Q: What is the target, and what is the starting design?

A: The target is decorator protein D from Caudoviricetes, possibly a single domain of it, and the binder is a nanobody, numbered sequentially along its chain. All structures and binding changes here are computed, with no measurement to confirm them.

Target: MKNTNVDMLAGSRDLNAWEPTQIFAGESPIHTDNGVASSDIDMYQVVYRKEDGTIAAFDDTVYPGTGSGGDEGEGTVTAILPVGISAQATKSGQTVQFYTGGTFNIDAITWPKAIDDLVKAKSLFELGRSTIIIKKLY

Starting nanobody: QVQLVESGGGLVQVGGSLRLSCVVSGSISSNYWMGWYRQAPGKRREMVADITQYGSTSYAGSVKGRFTISRDNAKKTSYLQMNNVKPEDTGVYYCRLLDIELYWGQGTQVTVSS

A model of the two together, with the target as the first chain:
């Protein structure tokens, strides 16, 4: 069960105790793309595109920008940077839909552990030249 | 061409302090993250600290509270202040710059001795 927002609202009368976590946080146009998942991807997970064109979870195993050249040498390699945020939970081998533009709520998104504040989250997508805007809903 | 030059490595006593510097040369915007990674013999290179263009920092659990990363954007320089060093901090420390391309320095050796 990956989508807790809907489950928390079902049949409840508790005021403000279980506000749903909304993914959308603004008015900018929403853009999407799709690709074949090469890893299991959670709902509203930050994702990246691998060199083979498949989409994978941008999680603690790929912490921003580790490249193949970092273990043994110097110089320039292609950085691993996010391309979007998944729109649904997706199993490896299936097609994942993901947002590539829009304004999204930081609290609804699954991030690597090191991305633990709004400034880092915004900076991560700016680094990849994304049109995704990250905000905090209060 | 963007190049990274580390300095400040060397021998340091257990419990001591050392400051590493990494200077970025070349034509590049300020929109990049800087970081420090380290590699002990026979081990994988691991993240030590990262800092965004806005000054937000991240640390490996093993160094949190002891190491501090900082940057001076005007000088295009990143610093790693290493305090209360331990034998397990021994290794080669690499400066990393993350933009669309990923740049590494050649590394500077840090050796912690008792």
């Amino acid at each position: 069960m990956k989508n807790t927002n809907v489950d928390m609202l079902a049949g409840s009368r508790d005021l403000n105790a279980w506000e749903p976590t909304q993914i959308f946080a603004g008015e900018s146009p929403i853009h999407t793309d799709n690709g074949v998942a090469s890893s299991d991807i959670d709902m509203y997970q930050v994702v990246y595109r691998k060199e083979d064109g498949t989409i994978a979870a941008f999680d603690d195993t790929v912490y921003p920008g580790t490249g193949s050249g970092g273990d043994e040498g110097e110089g320039t390699v292609t950085a691993i940077l996010p391309v979007g945020i998944s729109a649904q939970a997706t199993k490896s081998g299936q097609t994942v839909q993901f947002y590539t533009g829009g304004t999204f709520n930081i609290d609804a998104i699954t991030w690597p552990k090191a991305i633990d504040d709004l400034v880092k989250a915004k900076s991560l997508f700016e680094l990849g030249r994304s049109t995704i805007i990250i905000k905090k809903l209060y | 061409q963007v190049q990274l030059v580390e300095s400040g490595g060397g021998l340091v006593q257990v419990g001591g302090s050392l400051r590493l510097s990494c200077v970025v040369s070349g034509s590049i915007s300020s929109n990049y993250w800087m970081g420090w990674y380290r590699q002990a013999p026979g081990k994988r290179r691991e993240m030590v600290a990262d800092i965004t263009q806005y000054g937000s920092t991240s640390y490996a659990g093993s160094v949190k509270g002891r190491f501090t990363i900082s940057r001076d954007n005007a000088k295009k320089t990143s610093y790693l202040q290493m305090n209360n060093v331990k034998p397990e901090d021994t290794g080669v420390y690499y400066c990393r710059l993350l933009d669309i391309e990923l740049y590494w320095g050649q590394g500077t050796q840090v050796t912690v001795s008792s």

Q: How does the nanobody sit?

A: Its CDR2 and Trp33 in CDR1 lie against a helical face of the target that includes Val119, Lys120, Ser123, Glu126 and Leu127. CDR3 runs along a target loop, making backbone hydrogen bonds to Val77 and Ala79, while its Asp99 forms a salt bridge with the target's Arg129. Each step tries swaps in the current lead, the best nanobody so far, and is judged against it.

Q: What happens with Thr52Asp in CDR2 and Leu102Phe in CDR3?

A: The variant ranks far lower and is dropped. Thr52 rests on the target's Ser123, and Leu102 on its Val77 and Ala79. The variant has no reliable pose, so the effects of the new charge and the larger ring cannot be read from contacts.

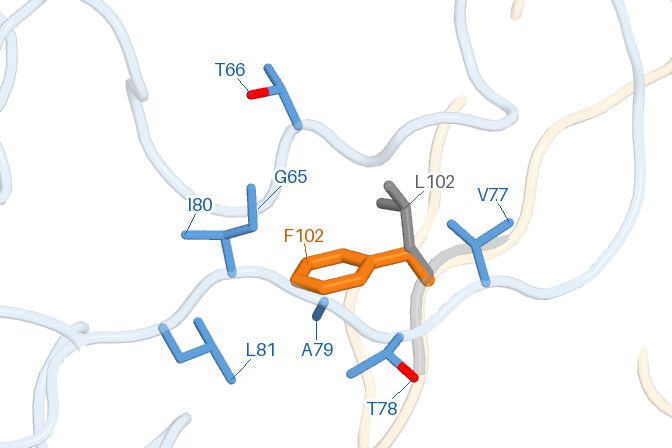
Leu102Phe is overlaid near target Val77 and Ala79, with the old side chain gray, the new one orange and target residues blue. Only one of the repeated predictions is pictured each time, with dashes for its possible hydrogen bonds; some don't hold up in repeat predictions, and the text doesn't count them.

Q: What about Glu101Val in CDR3?

A: It ranks about the same, so the lead stays. Valine touches the target's Thr76 as glutamate does, suggesting that the charge matters little. Elsewhere, the nanobody's Arg96 loses its hydrogen bond to the backbone of target Pro64.

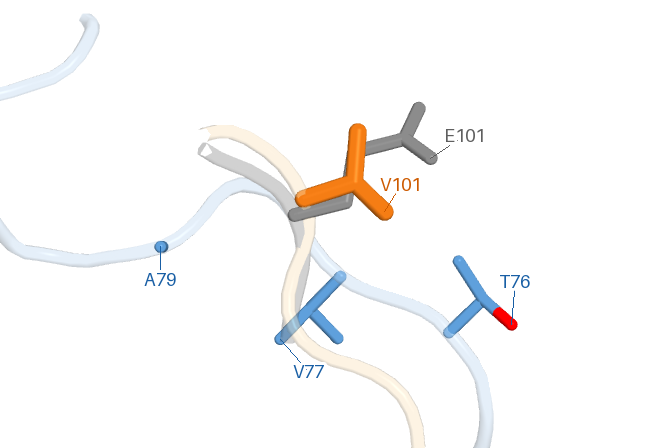
Glu101Val is shown with target Thr76, Val77 and Ala79.

Q: And Thr57Val in CDR2 with Leu102Ile?

A: The pair is predicted to improve binding and becomes the current lead. Position 57 keeps its backbone hydrogen bond to the target's Lys120. Ile102 keeps the backbone bond to target Val77, and its side chain lies on Thr66 and Ala79 instead of Val77 and Ala79. The nanobody's Leu98 and Ile100 lose contact with target Leu81 and Gly128, respectively. Isoleucine's branching may suit the loop, but neither swap can be credited alone.

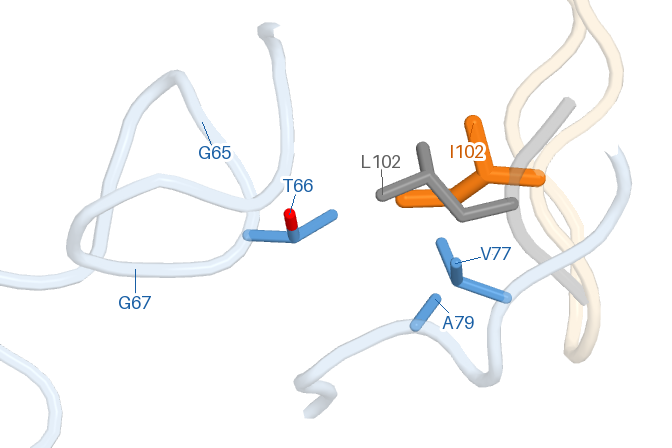
Leu102Ile is shown with target Thr66, Val77 and Ala79.

Q: How does Leu98Phe in CDR3 fare?

A: Predicted affinity decreases sharply, and leucine stays. Leu98 lies against the target's Leu127, while phenylalanine also reaches Tyr63, Ala79 and Leu81. The added contacts do not explain the loss, though a rigid ring may crowd this hydrophobic patch.

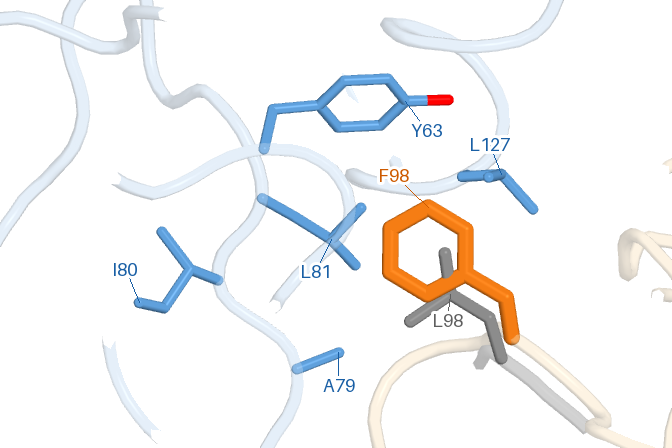
Leu98Phe is shown with target Tyr63, Ala79, Leu81 and Leu127.

Q: What does Trp33Pro do in CDR1?

A: By the model, this variant is far less likely to bind, and it is discarded. Trp33 covers the target's Tyr63, Ser123, Leu124 and Leu127 and hydrogen-bonds to Ser123. Proline offers neither that broad surface nor a hydrogen-bond donor, and it constrains the backbone, which may be why no convincing pose emerges.

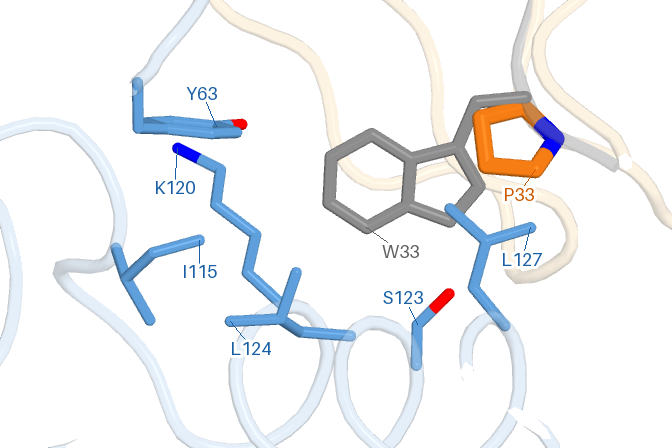
Trp33Pro is overlaid near target Tyr63, Ser123, Leu124 and Leu127.

Q: What comes of Ser56Ala in CDR2 with Asp99Thr and Ile102Tyr?

A: The trio ranks far worse and is set aside. In the lead, Ser56 hydrogen-bonds to the target's Asp117 and touches Val119 and Lys120, Asp99 pairs with Arg129, and Ile102 lies along the loop. The swaps remove a hydroxyl and a charge and add a bulky ring, but the variant cannot be placed reliably and the cause stays open.

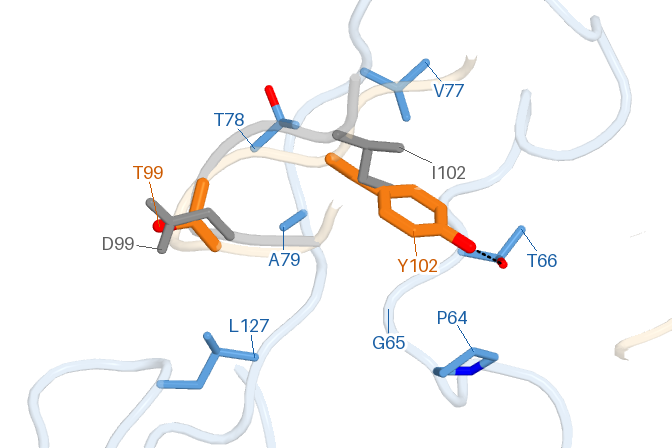
Ile102Tyr and Asp99Thr are shown with target Thr66, Val77, Ala79 and Leu127.

Q: What about Asn31Arg in CDR1?

A: Predicted affinity is essentially unchanged, and Asn31 stays. Asparagine only grazes the target's Glu126, Leu127 and Arg129. Arginine rests against Arg129 but brings two positive charges together, so packing and repulsion may cancel.

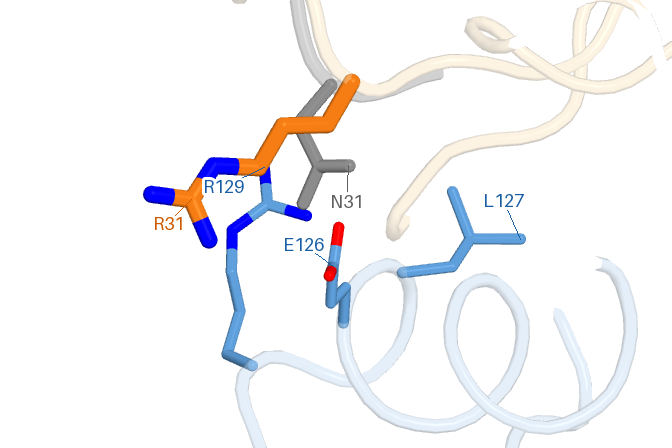
Asn31Arg is shown with target Glu126, Leu127 and Arg129.

Q: And Tyr54Pro and Ser56Glu in CDR2, with Arg96Lys in CDR3?

A: Together they are predicted to impair binding severely, and none is kept. Tyr54 lies across the target's Val119, Ser123 and Glu126 and hydrogen-bonds to Glu126, Ser56 bonds to Asp117, and Arg96 hardly reaches the target. No dependable pose remains. Losing the tyrosine ring and putting an acid near Asp117 are both plausible causes.

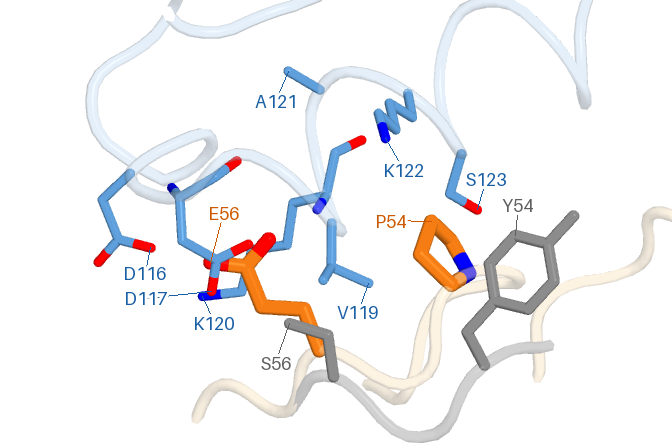
Ser56Glu and Tyr54Pro are overlaid near target Asp117, Val119, Lys120 and Ser123.

Q: How do Thr52Ile, Val57Thr and Ile100Leu fare together?

A: The variant ranks higher and takes over as the current lead, with threonine back at 57. Where Thr52 touches the target's Ser123, Ile52 lies on Val119 and Lys120, while the nanobody's Ser56 leaves Val119. Position 57 keeps its backbone bond, and Leu100 retains the backbone bond to target Ala79 and the contact with Arg129. Isoleucine plausibly suits the nonpolar surface of valine and the lysine stem, though its share of the gain is not isolated.

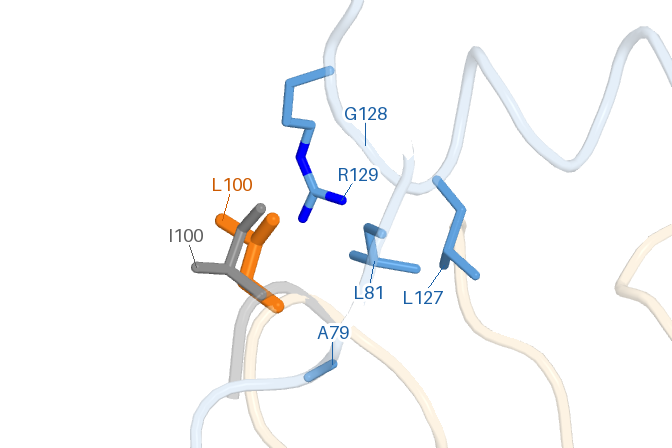
Ile100Leu is shown with target Ala79, Gly128 and Arg129.

Q: What does Asn31Phe do?

A: It ranks much lower, so asparagine remains. In this lead, Asn31 touches the target's Glu126 and hydrogen-bonds to its backbone. Phenylalanine's ring cannot make that bond and only skims the area. The nanobody's Tyr54 also stops packing on Glu126, although Leu100 gains target Gly128. Since arginine is tolerated in an earlier lead, the trouble may be lost polarity more than size.

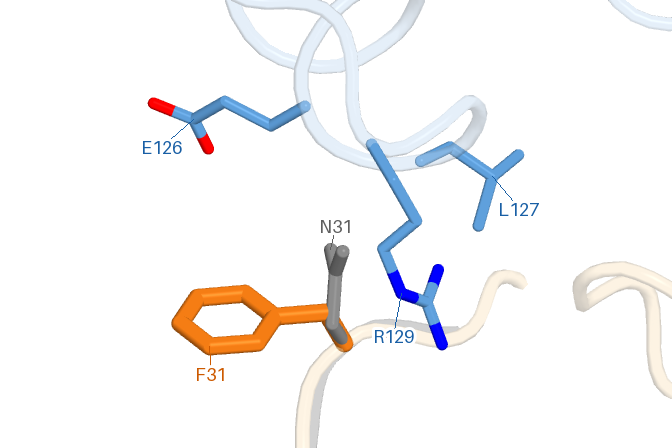
Asn31Phe is shown with target Glu126, Leu127 and Arg129.

Q: What about Ile52Val?

A: The ranking hardly moves, and Ile52 stays. The shorter valine touches the target's Ser123 instead of Val119 and Lys120, while the nanobody's Ser56 regains Val119, perhaps compensating.

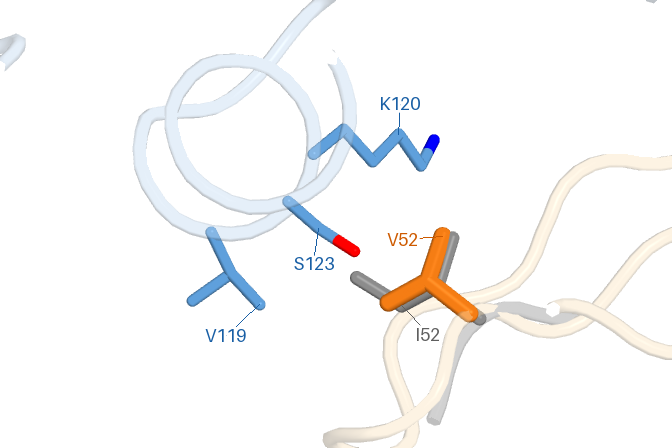
Ile52Val is shown with target Val119, Lys120 and Ser123.

Q: What happens with Asp50Asn in CDR2, plus Leu100Pro and Glu101Asp?

A: Predicted affinity decreases steeply, and the lead stands. Position 50 has little contact either way. Pro100 loses the backbone bond to the target's Ala79 and the packing on Arg129, and Asp101 no longer rests on Thr76. Proline has no backbone NH to donate, making it a likely culprit, though the swaps are not separated.

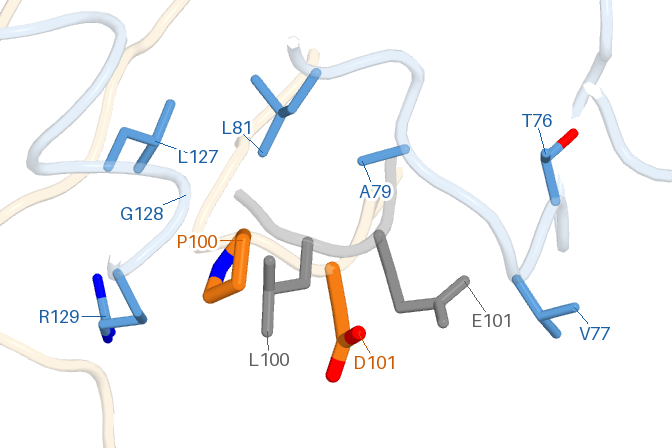
Leu100Pro and Glu101Asp are shown with target Thr76, Ala79 and Arg129.

Q: And Arg96Lys with Glu101Arg?

A: The pair ranks about level with the lead and is not adopted. Lys96 hydrogen-bonds to the backbone of the target's Pro64, which Arg96 only brushes, and Arg101 touches Val77 as well as Thr76. The nanobody's Leu98 also gains Pro64. These contacts bring no clear benefit, and position 101 again seems indifferent to charge.

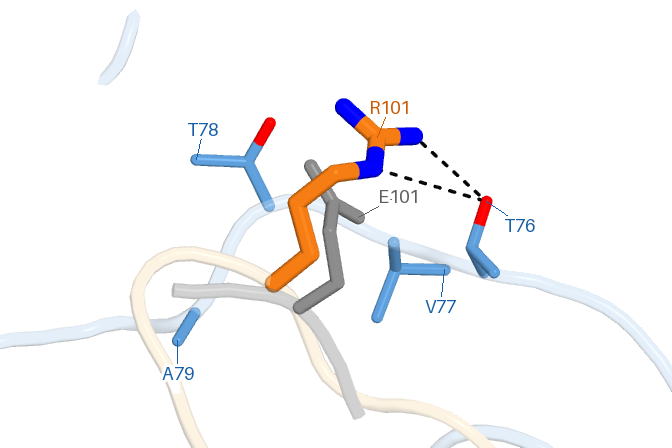
Glu101Arg is shown with target Thr76 and Val77.

Q: How does Ser58Ile in CDR2 fare?

A: It is more likely to bind, by the model, and becomes the current lead. Serine hydrogen-bonds to the target's Lys120, whereas isoleucine nestles against both Lys120 and Tyr63. Elsewhere, the nanobody's Trp33 gains target Ile115, Asp50 bonds to Tyr63, and Leu98 regains Leu81. This single swap suggests that nonpolar packing between the tyrosine ring and lysine stem is worth more than the serine's hydrogen bond.

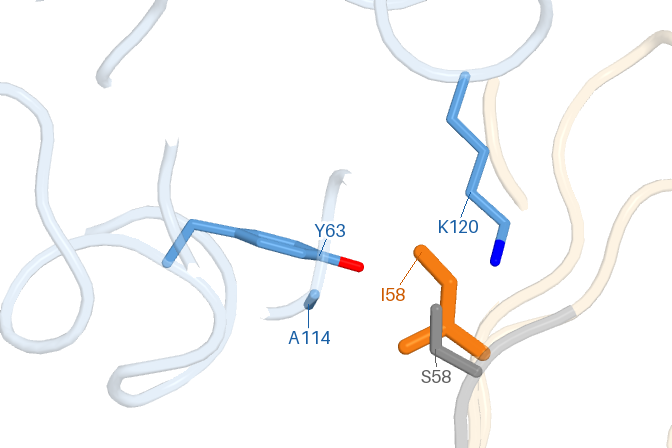
Ser58Ile is shown with target Tyr63, Ala114 and Lys120.

Q: What about Asp50Ser, Ile52Val and Ser56Ala together?

A: They rank far worse and are dropped. The nanobody adopts a different pose, in which Ser50 lacks the bond to the target's Tyr63, Val52 leaves the helix, and Ala56 moves from Lys120 to Ala79. Valine alone is tolerated in the previous lead, so the other swaps or the combined trimming may be responsible.

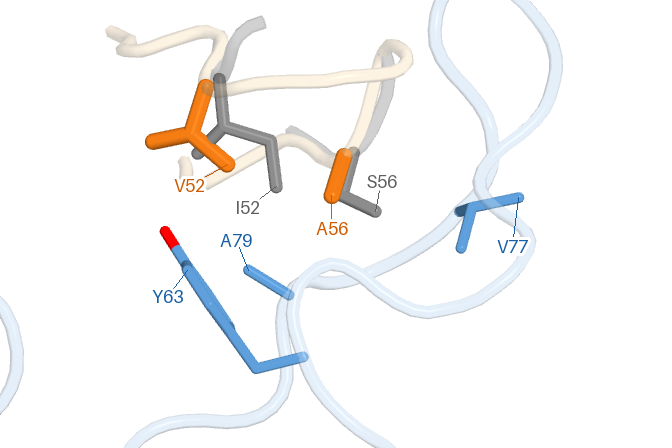
Ile52Val and Ser56Ala are overlaid near target Tyr63, Val77 and Ala79.

Q: What does Asp99Ser do?

A: Predicted affinity holds roughly steady, and Asp99 stays. Serine gives up the salt bridge to the target's Arg129 and makes little contact, while the nanobody's Asp50 gains packing on target Tyr63. The bridge appears dispensable, perhaps because water competes for both charges.

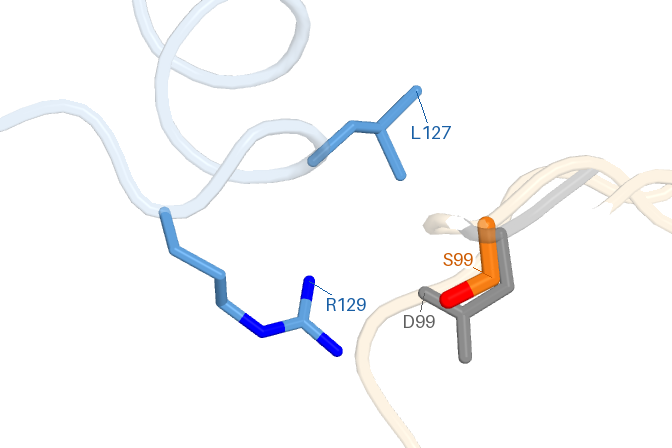
Asp99Ser is shown with target Leu127 and Arg129.

Q: And Asp50Tyr with Ser56Thr?

A: The pair is predicted to impair binding greatly and is not kept. The pose changes, with Tyr50 lying on the target's Leu127 instead of bonding to Tyr63. Thr56 leaves Lys120 for the loops, bonding to the Pro64 backbone and touching Gly65, Thr66, Val77 and Ala79. The added bulk may not fit the lead's arrangement.

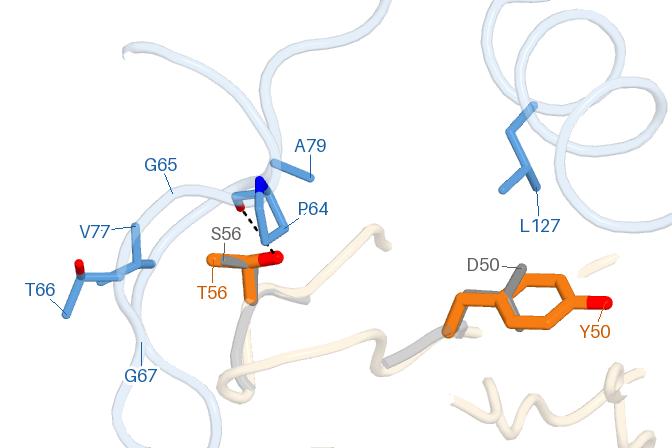
Ser56Thr and Asp50Tyr are overlaid near target Pro64, Thr66, Val77 and Leu127.

Q: How do Asn31Asp and Ile102Phe fare?

A: The variant ranks lower, and the lead is retained. Asn31 makes little contact in this lead, while Asp31 puts a negative charge near the target's Glu126. Phe102 still touches target Val77 and Ala79 but loses Ser68 and the backbone bond to Val77. Either repulsion or poorer loop pairing could account for the drop.

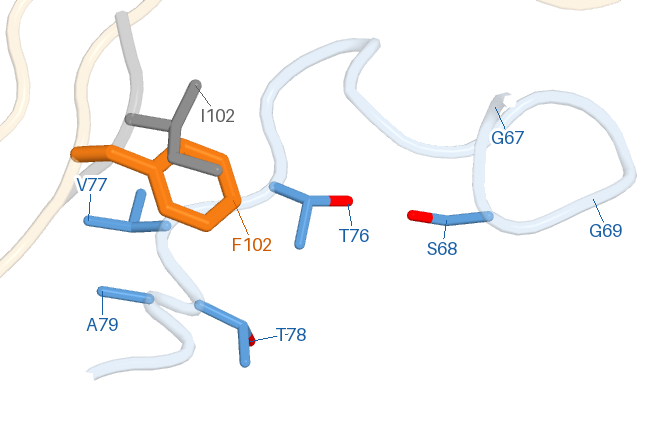
Ile102Phe is shown with target Ser68, Val77 and Ala79.

Q: Which design is best overall?

A: It is the lead carrying Thr52Ile, Ser58Ile, Ile100Leu and Leu102Ile. It ranks far higher than the start, with a confidently predicted interface.

Final nanobody: QVQLVESGGGLVQVGGSLRLSCVVSGSISSNYWMGWYRQAPGKRREMVADIIQYGSTIYAGSVKGRFTISRDNAKKTSYLQMNNVKPEDTGVYYCRLLDLEIYWGQGTQVTVSS

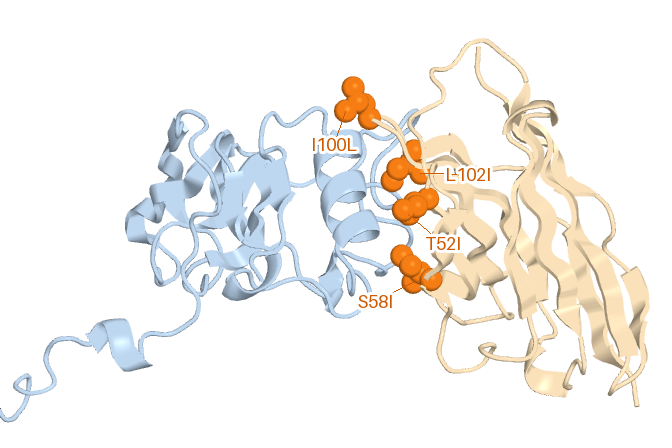
The final complex shows the target in pale blue and the nanobody in pale orange, with side chains that differ from the start as orange spheres.

Q: What does this target want from a binder?

A: The predictions favor nonpolar packing on the helix, supported by hydrogen bonds. The binder's Trp33 supplies a broad ring over target Tyr63, Leu124 and Leu127. Isoleucine at 58, the one gain traced to a single swap, covers target Tyr63 and Lys120, while isoleucine or valine suits 52. The binder's Gln53 and Tyr54 provide hydrogen bonds to target Glu126, and Asp50 provides one to Tyr63.

In CDR3, they favor aliphatic side chains, with leucine at 98 and 100 and isoleucine at 102, the latter two bonding through their backbones to target Ala79 and Val77. Charge at 99 and 101 seems optional.

They disfavor phenylalanine at 31 or 98 and proline at 33. On evidence from combined swaps only, they also argue against proline at 54 or 100, aromatic rings at 102, acids at 31 or 52, and replacing Asp50 or Ser56.